# Shaping a minibinder for a Haloferacales Tat signal sequence protein

The target is a Haloferacales protein annotated as a Tat (twin-arginine translocation) pathway signal sequence.

Target sequence: MDRRRFLAGAAAAGVAGLAGCGTASGTVRPPRTPDDRLDEGGWERTRADTEEVLSRTVGGVDVTATAVTRVYDDAALRAAVSERTLGAIDAPLSNVFASRIAFSPNLADIPLESAREELADRAGEVARGQFESQLSSAGLTDVSGSDAGTLTVETGEDASLTEYSAAFEFDALSFDVRGETVTIEEGSVAVEGLLASWIHDGGLLIAGGAYPAENFARTVDRDLSEAITVTVDVDLGLTPDAYREEVRGIVRRVE

Starting binder: LKIENPEVARAEYLPDGRIIITVDLGDEKIEVTRPPPGLFLDITIRVPDATIYINKDGVRVVFHN

The two are predicted to dock like this:
Amino acid sequence: MDRRRFLAGAAAAGVAGLAGCGTASGTVRPPRTPDDRLDEGGWERTRADTEEVLSRTVGGVDVTATAVTRVYDDAALRAAVSERTLGAIDAPLSNVFASRIAFSPNLADIPLESAREELADRAGEVARGQFESQLSSAGLTDVSGSDAGTLTVETGEDASLTEYSAAFEFDALSFDVRGETVTIEEGSVAVEGLLASWIHDGGLLIAGGAYPAENFARTVDRDLSEAITVTVDVDLGLTPDAYREEVRGIVRRVE
Amino acid sequence: LKIENPEVARAEYLPDGRIIITVDLGDEKIEVTRPPPGLFLDITIRVPDATIYINKDGVRVVFHN
């Protein structure tokens, strides 16, 4: 078990960007994200929240945990797939979730290591539920996570890692040729993701994302008559390894 | 939408954003009704005397020899 002391410094002076949120003094702040990478990859922020996620009394001390959360969608990927599918698939296929949970009082000021671990676990469970809910809100189905050991993040901590599987399902696409309907049947694309959890600079960080794990391509042939055939080709043009490396790189750089 | 063979092919945009593409080959008339422009599948229609290509680059009719 870690016995590292949290550096509970001059907290309020370091809290940038929270003046409009009304949060009391302390170290409540958003997670720092690698904005250059997000901009380069065409990501858009789609959610920015501050929420109390835990309130408990431990040893006569009232403890609260406040999460500041940012969610990003890969807008460039969404647009590319929508263009290829005639609008049939117009949904975020990749996302990034980043949350920083601040405790009042600081976890380092709470006696008993077991109490600190329990508080972090409870707050982390709430943030994991929020991440999973975000995946479902993005239109993913069959969301399932499993413990995957650890991931070393850029600031040097060993984050607890959960790996995810999910699916993105999409409706049939139809059009008419010579009065007959040609249909590309509904389908799905496997999605994978990850969620990392660690303590950094006195806050609990929860960061993750999801992305397509496979491409989808289909050819449909229809005979309209003995002499007339229609061939339709669909290719989403997905590059899963690139998405995996991009999302993993962003997650490892949250602080 | 680019029409490479305007002598045999035309496109009409409907108010709801659909596109009707008509290719008139004399003894056969092929009408394709598609979703709004800017979103294409690669569609290939083969008839005895021609192949019709409809994709993001437009409509092209290639006559068979």
């Amino acid at each position: 078990m870690d016995r590292r002391r949290f550096l509970a410094g001059a907290a309020a002076a370091g809290v940038a960007g929270l003046a409009g949120c009304g949060t009391a003094s302390g170290t409540v702040r958003p997670p720092r994200t690698p904005d250059d990478r997000l901009d380069e990859g065409g990501w858009e922020r789609t959610r920015a929240d501050t929420e109390e996620v835990l309130s408990r009394t431990v040893g006569g001390v009232d403890v609260t945990a406040t999460a500041v959360t940012r969610v990003y969608d890969d807008a460039a990927l969404r647009a590319a797939v929508s263009e290829r599918t005639l609008g049939a698939i117009d949904a975020p296929l990749s996302n990034v979730f980043a949350s920083r949970i601040a405790f009042s009082p600081n976890l380092a000021d709470i006696p008993l290591e077991s109490a600190r671990e329990e508080l972090a676990d409870r707050a982390g469970e709430v943030a994991r539920g929020q991440f999973e809910s975000q995946l479902s809100s993005a239109g993913l189905t069959d969301v399932s996570g499993s413990d995957a050991g650890t991931l070393t993040v850029e600031t040097g901590e060993d984050a607890s890692l959960t790996e995810y599987s999910a699916a993105f399902e999409f409706d049939a696409l139809s059009f008419d040729v010579r009065g007959e309907t040609v249909t590309i049947e509904e389908g799905s694309v496997a999605v994978e993701g990850l969620l990392a959890s660690w303590i950094h600079d006195g806050g609990l960080l929860i960061a993750g994302g999801a992305y397509p794990a496979e491409n989808f391509a289909r050819t449909v042939d229809r005979d309209l008559s003995e002499a007339i055939t229609v061939t339709v080709d669909v290719d989403l043009g997905l590059t899963p390894d690139a998405y995996r490396e991009e999302v993993r790189g962003i997650v490892r750089r949250v602080e | 939408l680019k029409i490479e063979n305007p002598e045999v092919a035309r496109a009409e945009y409907l108010p709801d954003g659909r596109i009707i593409i008509t290719v008139d080959l004399g003894d056969e008339k092929i009408e394709v009704t598609r979703p709004p422009p800017g979103l294409f599948l690669d569609i290939t229609i083969r008839v005895p005397d021609a192949t019709i290509y409809i994709n993001k680059d437009g409509v092209r009719v290639v006559f068979h020899n």

All structures here are modeled, and every effect on binding is an estimate that no experiment has checked.

## An outlying loop and the fourth strand

What does E7D do in a binder loop? Predicted binding is essentially unchanged. Neither glutamate nor the shorter aspartate makes lasting contact with the target, and the charge is the same. Binder Leu41 loses contact with target Ile184 and Val232, at no apparent cost. The starting design remains the reference, the best design so far, on which each step builds.

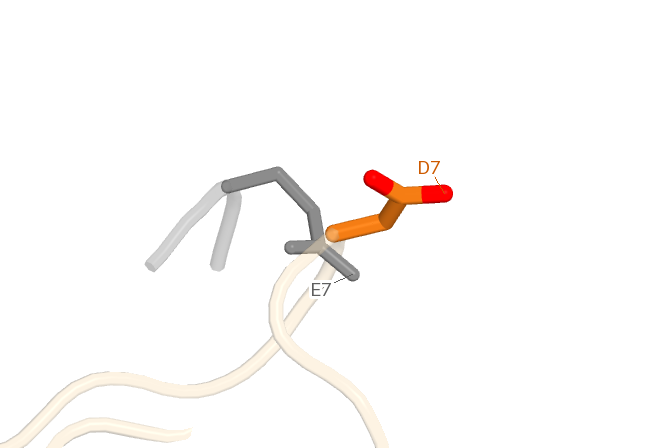
Close-up of E7D, with the old side chain gray and the new one orange; target residues, blue in other close-ups, are too distant to appear. In every panel, a dashed line is a polar contact in that particular model; the text counts only contacts that most of the models share.

How does V47A, in the binder's fourth strand, fare? Predicted affinity holds level. Val47 rests against target Ile228, whereas the smaller alanine only grazes Ala227 and Ile228. The valine's packing therefore seems to contribute little. The edit is set aside.

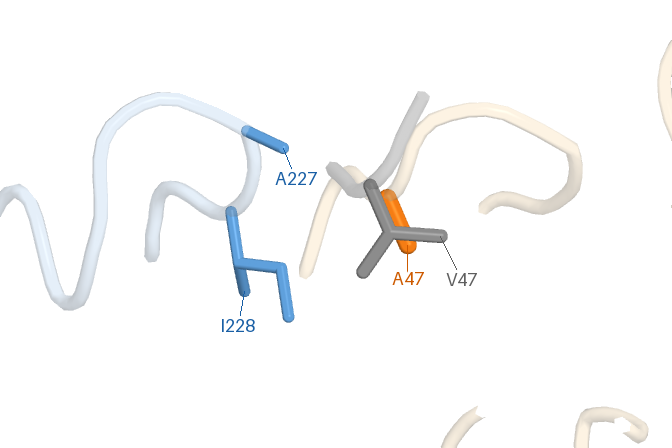
V47A beside target Ala227 and Ile228.

## The helix and the fourth strand

What happens when P36A and P37Y in the binder's helix join R46Q and V47A in its fourth strand? Predicted binding is stronger, and all four edits enter the reference. Neither proline had steady contact with the target. Now Ala36 brushes target Leu86, and Tyr37 lies against Ala88 and Leu173. Gln46 keeps the backbone hydrogen bond to target Thr229 but loses the arginine's hydrogen bond to Thr231, while Ala47 again loosens the contact with Ile228. Binder Arg34 also gains packing against target Phe175.

Covering more nonpolar surface around the helix is a plausible explanation, but no single edit can take the credit.

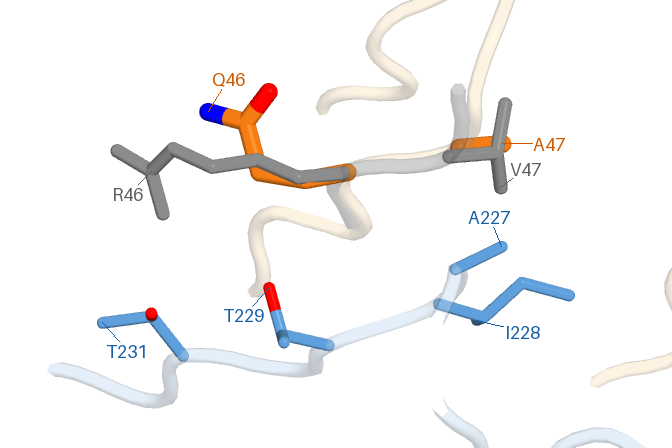
R46Q and V47A with target Ala227, Ile228, Thr229 and Thr231.

Does D42I, at the start of the fourth strand, make a difference? Predicted affinity falls, so Asp42 stays. Both residues form a backbone hydrogen bond with target Asp233, and binder Phe40 even gains contact with target Arg84. The contacts do not explain the loss, though the position may prefer a polar side chain to a branched hydrophobic one.

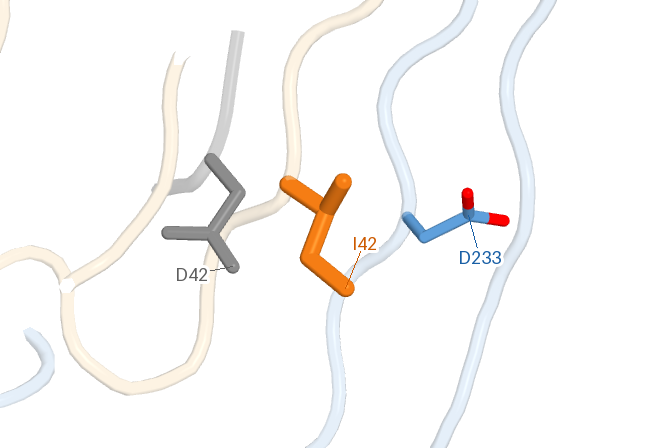
D42I next to target Asp233.

What comes of combining A36E and Y37K in the helix with D42P and Q46R in the fourth strand? This step weakens predicted binding and is not carried forward. Glu36 and Lys37 make no steady contact, giving up their predecessors' contacts with target Leu86, Ala88 and Leu173. Pro42 and Arg46 keep the backbone bonds to target Asp233 and Thr229. Binder Leu39 reaches target Ala88, but binder Phe40 and Ile43 lose target Thr85 and Val232, respectively.

Charged side chains may cover the nonpolar patch poorly in this design, or proline may strain the strand. The combined edits leave the cause open.

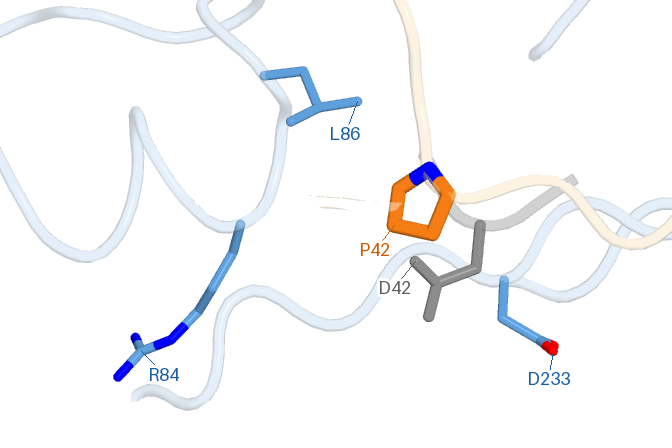
D42P with target Arg84, Leu86 and Asp233.

## Around target Arg178 and Val232

How does the binder respond to E28K in a loop, I30L in the third strand, F40Y in the helix and L41T just beyond it? Predicted binding is far weaker, and the reference stands. Glu28 formed a salt bridge with target Arg178, whereas Lys28 puts a positive charge beside it. Leu30 leans on that arginine, replacing light contacts with target Val177 and Ile228. Phe40 lay against target Thr85, Leu173 and Val234, but Tyr40 meets Arg84 instead. Thr41 touches target Phe175 in place of the leucine's partners, Val232 and Val234.

Although binder Pro35 gains target Leu86, the third strand loses packing against target Val177 and Phe175 and its backbone bond to Asp176. Charge repulsion and added polarity at a hydrophobic surface could both contribute, but this step cannot separate them.

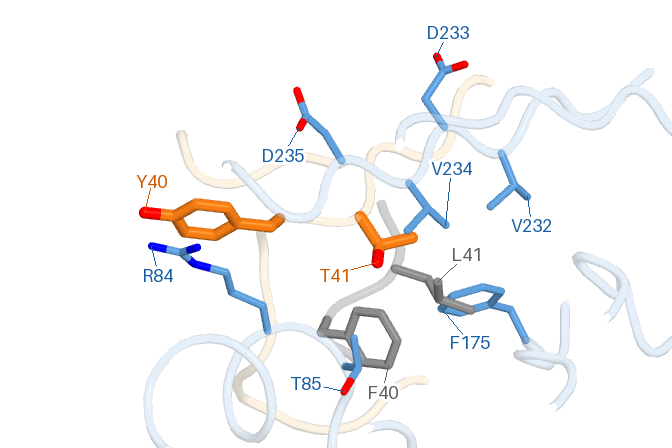
L41T and F40Y among target Arg84, Thr85, Phe175, Val232, Asp233, Val234 and Asp235.

What does I30Y do in the third strand? It lowers predicted affinity, and Ile30 is retained. The isoleucine only skims target Val177 and Ile228, while tyrosine presses against Arg178 and Ile228. Meanwhile, binder Glu28 loses target Ile228, and binder Arg34 loses target Phe175. The large ring may make its own contacts at the expense of its neighbors' fit.

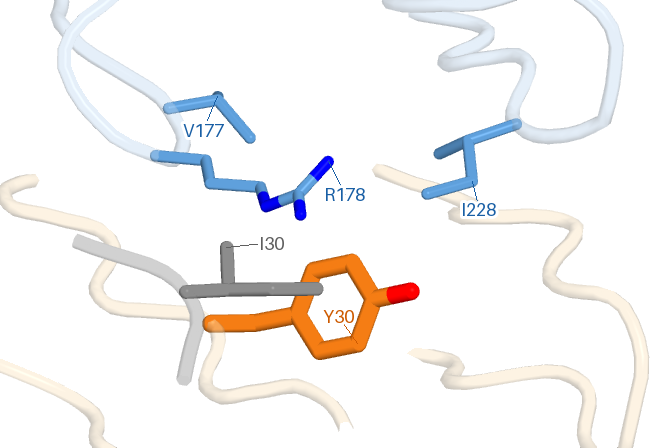
I30Y beside target Val177, Arg178 and Ile228.

And L41R, in the loop after the helix? Predicted binding is weaker, so the reference keeps Leu41. The leucine nestled against target Val232 and Val234, whereas arginine lies against Asp235 and makes a backbone hydrogen bond to Asp233. Binder Leu39 picks up target Val234, but binder Asp42 now sits near the like charge of target Asp233. Binder Arg34 and Phe40 also lose target Phe175 and Thr85, respectively. The new polar contacts probably cannot repay the loss of leucine's fit against nonpolar side chains.

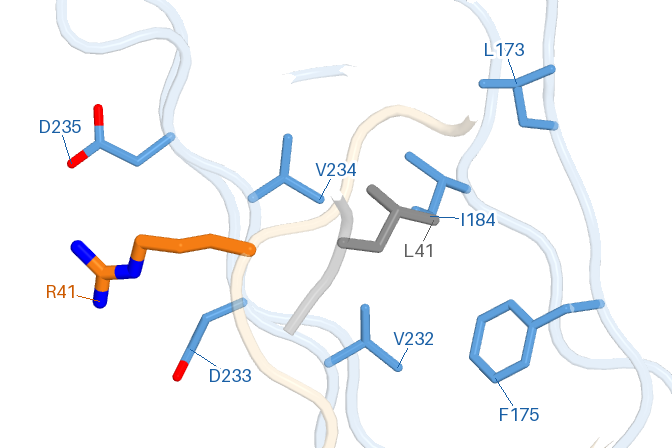
L41R with target Leu173, Phe175, Ile184, Val232, Asp233, Val234 and Asp235.

## The surface at target Leu173, Phe175 and Leu86

What follows from G38L in the helix? Predicted affinity rises, and Leu38 joins the reference. Glycine, lacking a side chain, had no steady contact, while leucine reaches target Leu173. Binder Asp42 also settles against target Asp233, and binder Lys56 against target Leu86. The gain likely comes from burying hydrophobic surface, and leucine may also steady the helix better than flexible glycine.

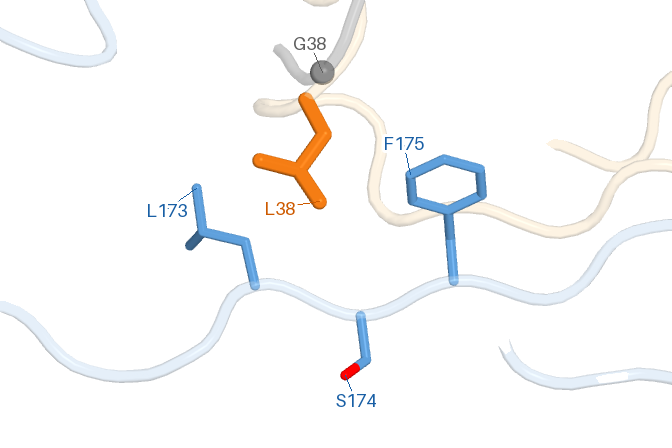
G38L near target Leu173, Ser174 and Phe175.

How does R34M in the third strand turn out? Predicted binding is stronger, making this the new reference. Both side chains lie against target Phe175, but methionine offers the ring a flexible, uncharged partner, which may suit this nonpolar patch better. Binder Leu38 now reaches the same ring, binder Tyr37 meets target Leu86, and binder Ile30 meets target Arg178. The packing that binder Asp42 and Lys56 had just gained disappears.

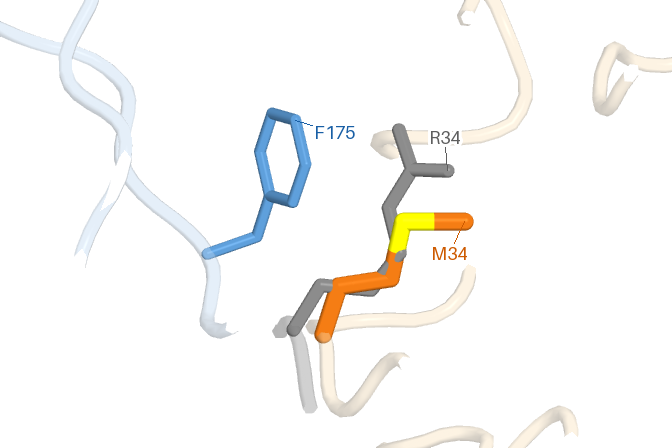
R34M beside target Phe175.

What is the joint effect of T33E and P35E in the third strand, Y37K in the helix and D42N in the fourth strand? Predicted affinity is about the same, and none is adopted. Glu33 preserves the backbone bond to target Asp176, despite bringing a like charge close. Glu35 loses the proline's faint contact with target Ser174. Lys37 takes over the tyrosine's contacts with target Leu86 and Ala88, while Asn42 keeps the backbone bond to Asp233 and adds packing there. Binder Leu38 loses target Phe175. These edits may each matter little, or their effects may cancel.

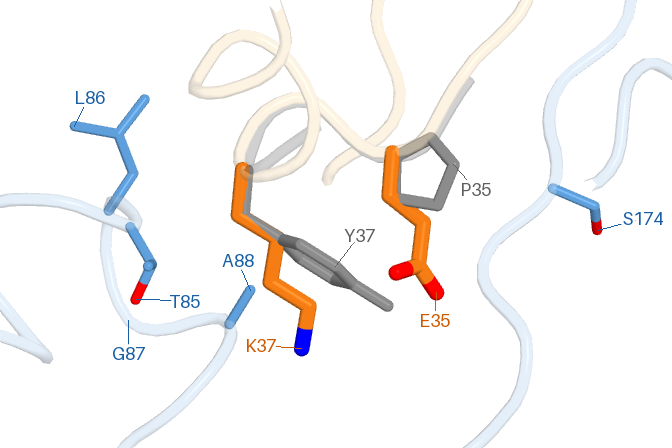
Y37K and P35E with target Thr85, Leu86, Gly87, Ala88 and Ser174.

What about Y37K alone? Predicted binding shows no clear change, and Tyr37 stays. Lysine contacts target Leu86 and Ala88 as tyrosine does, presumably through the hydrocarbon part of its side chain, although binder Leu38 again loses target Phe175. With Met34 and Leu38 present, the binder does not appear to need an aromatic ring at position 37.

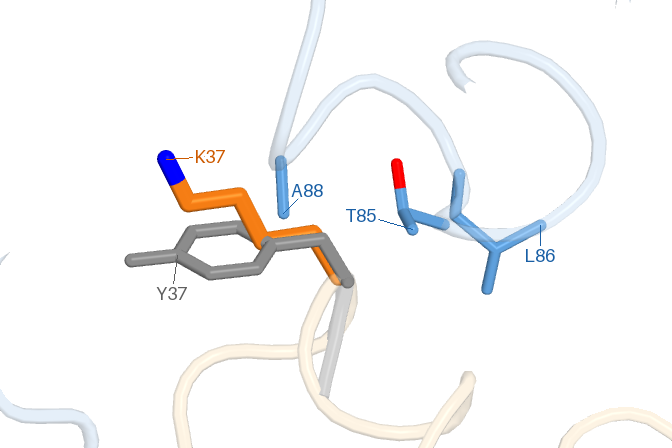
Y37K beside target Thr85, Leu86 and Ala88.

## The paired strands and a loop near target Leu86

What does E31P do to the third strand? It leaves predicted affinity roughly where it was and is not kept. The backbone hydrogen bond with target Arg178 survives, which is possible because proline can still accept one through its carbonyl. Pro31 also rests against that arginine as binder Ile30 loses contact with it, perhaps an even trade.

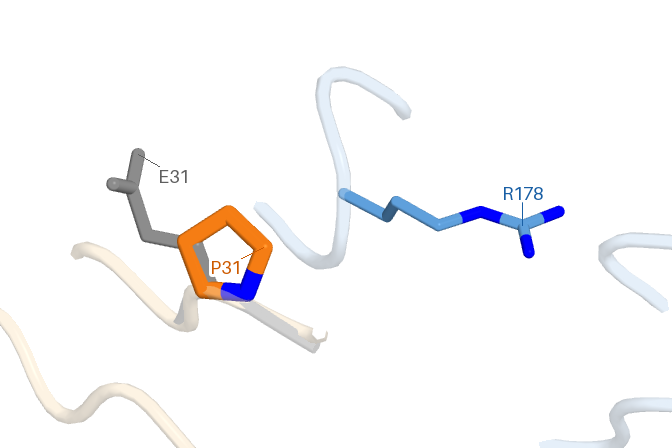
E31P next to target Arg178.

Does K56I, in a binder loop, change matters? Predicted binding is comparable, so the reference keeps Lys56. Lysine only brushes target Leu86, and isoleucine sits against it more fully. The added hydrophobic contact brings no evident benefit, possibly because it lies at the rim of the interface.

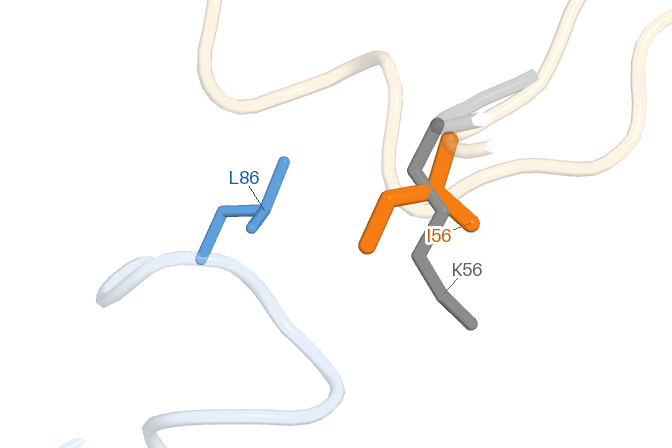
K56I beside target Leu86.

How does I45V in the fourth strand compare? Predicted affinity holds steady, and Ile45 remains. Valine is one carbon smaller but still reaches target Val230, while binder Ile30 loses contact with target Arg178. Both side chains are branched, hydrophobic and well suited to strands, which probably explains the tolerance.

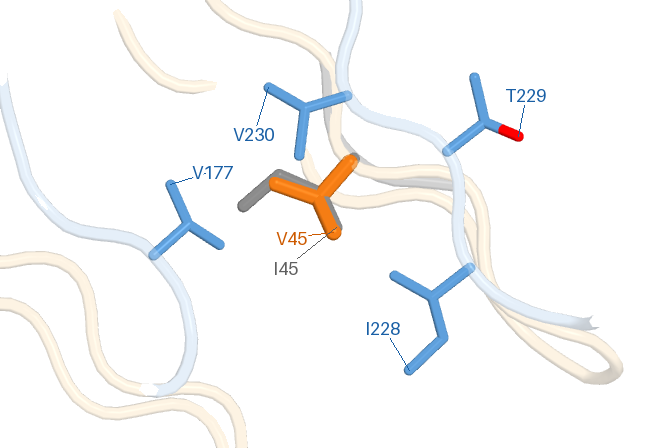
I45V with target Val177, Ile228, Thr229 and Val230.

## The whole interface

The best design overall carries R34M, P36A, P37Y, G38L, R46Q and V47A. Its predicted binding is far stronger than that of the starting design, and its interface is modeled with confidence.

Final binder: LKIENPEVARAEYLPDGRIIITVDLGDEKIEVTMPAYLLFLDITIQAPDATIYINKDGVRVVFHN

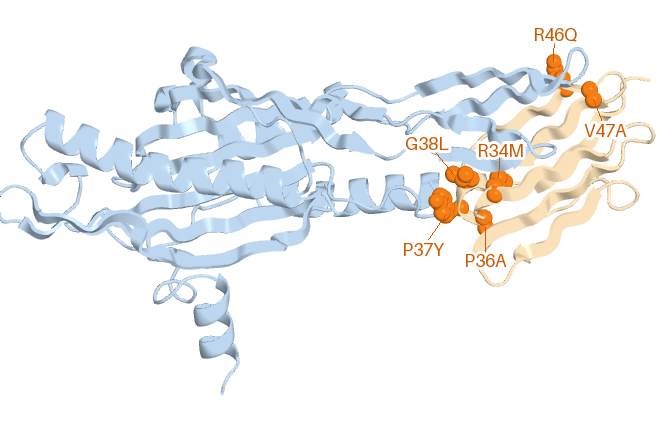
The final complex, with the target pale blue, the binder pale orange and side chains that differ from the start as orange spheres.

The predictions favor a binder that pairs its strands with two stretches of target backbone. Binder positions 31 and 33 hydrogen-bond to target Arg178 and Asp176, while positions 42, 44 and 46 bond to target Asp233, Thr231 and Thr229. These bonds survive several side-chain changes, although position 42 seems best kept small and polar.

They also favor nonpolar side chains over target Leu173, Phe175, Val232 and Val234. Binder Met34 and Leu38 each raise predicted affinity as single edits, and Phe40, Leu41 and Ile43 complete that cluster. Nearby, binder Val32 and Ile45 cover target Val177 and Val230, and the acidic binder Glu28 pairs with target Arg178, though that salt bridge is never tested alone.

The predictions argue against arginine at binder position 41, tyrosine at 30 and isoleucine at 42. Less certainly, they discourage a positive charge at 28 and added polarity at 40. Positions 31, 37, 45, 47 and 56 tolerate the single edits tried, so extra contact is not enough by itself: the clearest predicted gains come from hydrophobic side chains facing target Leu173 and Phe175.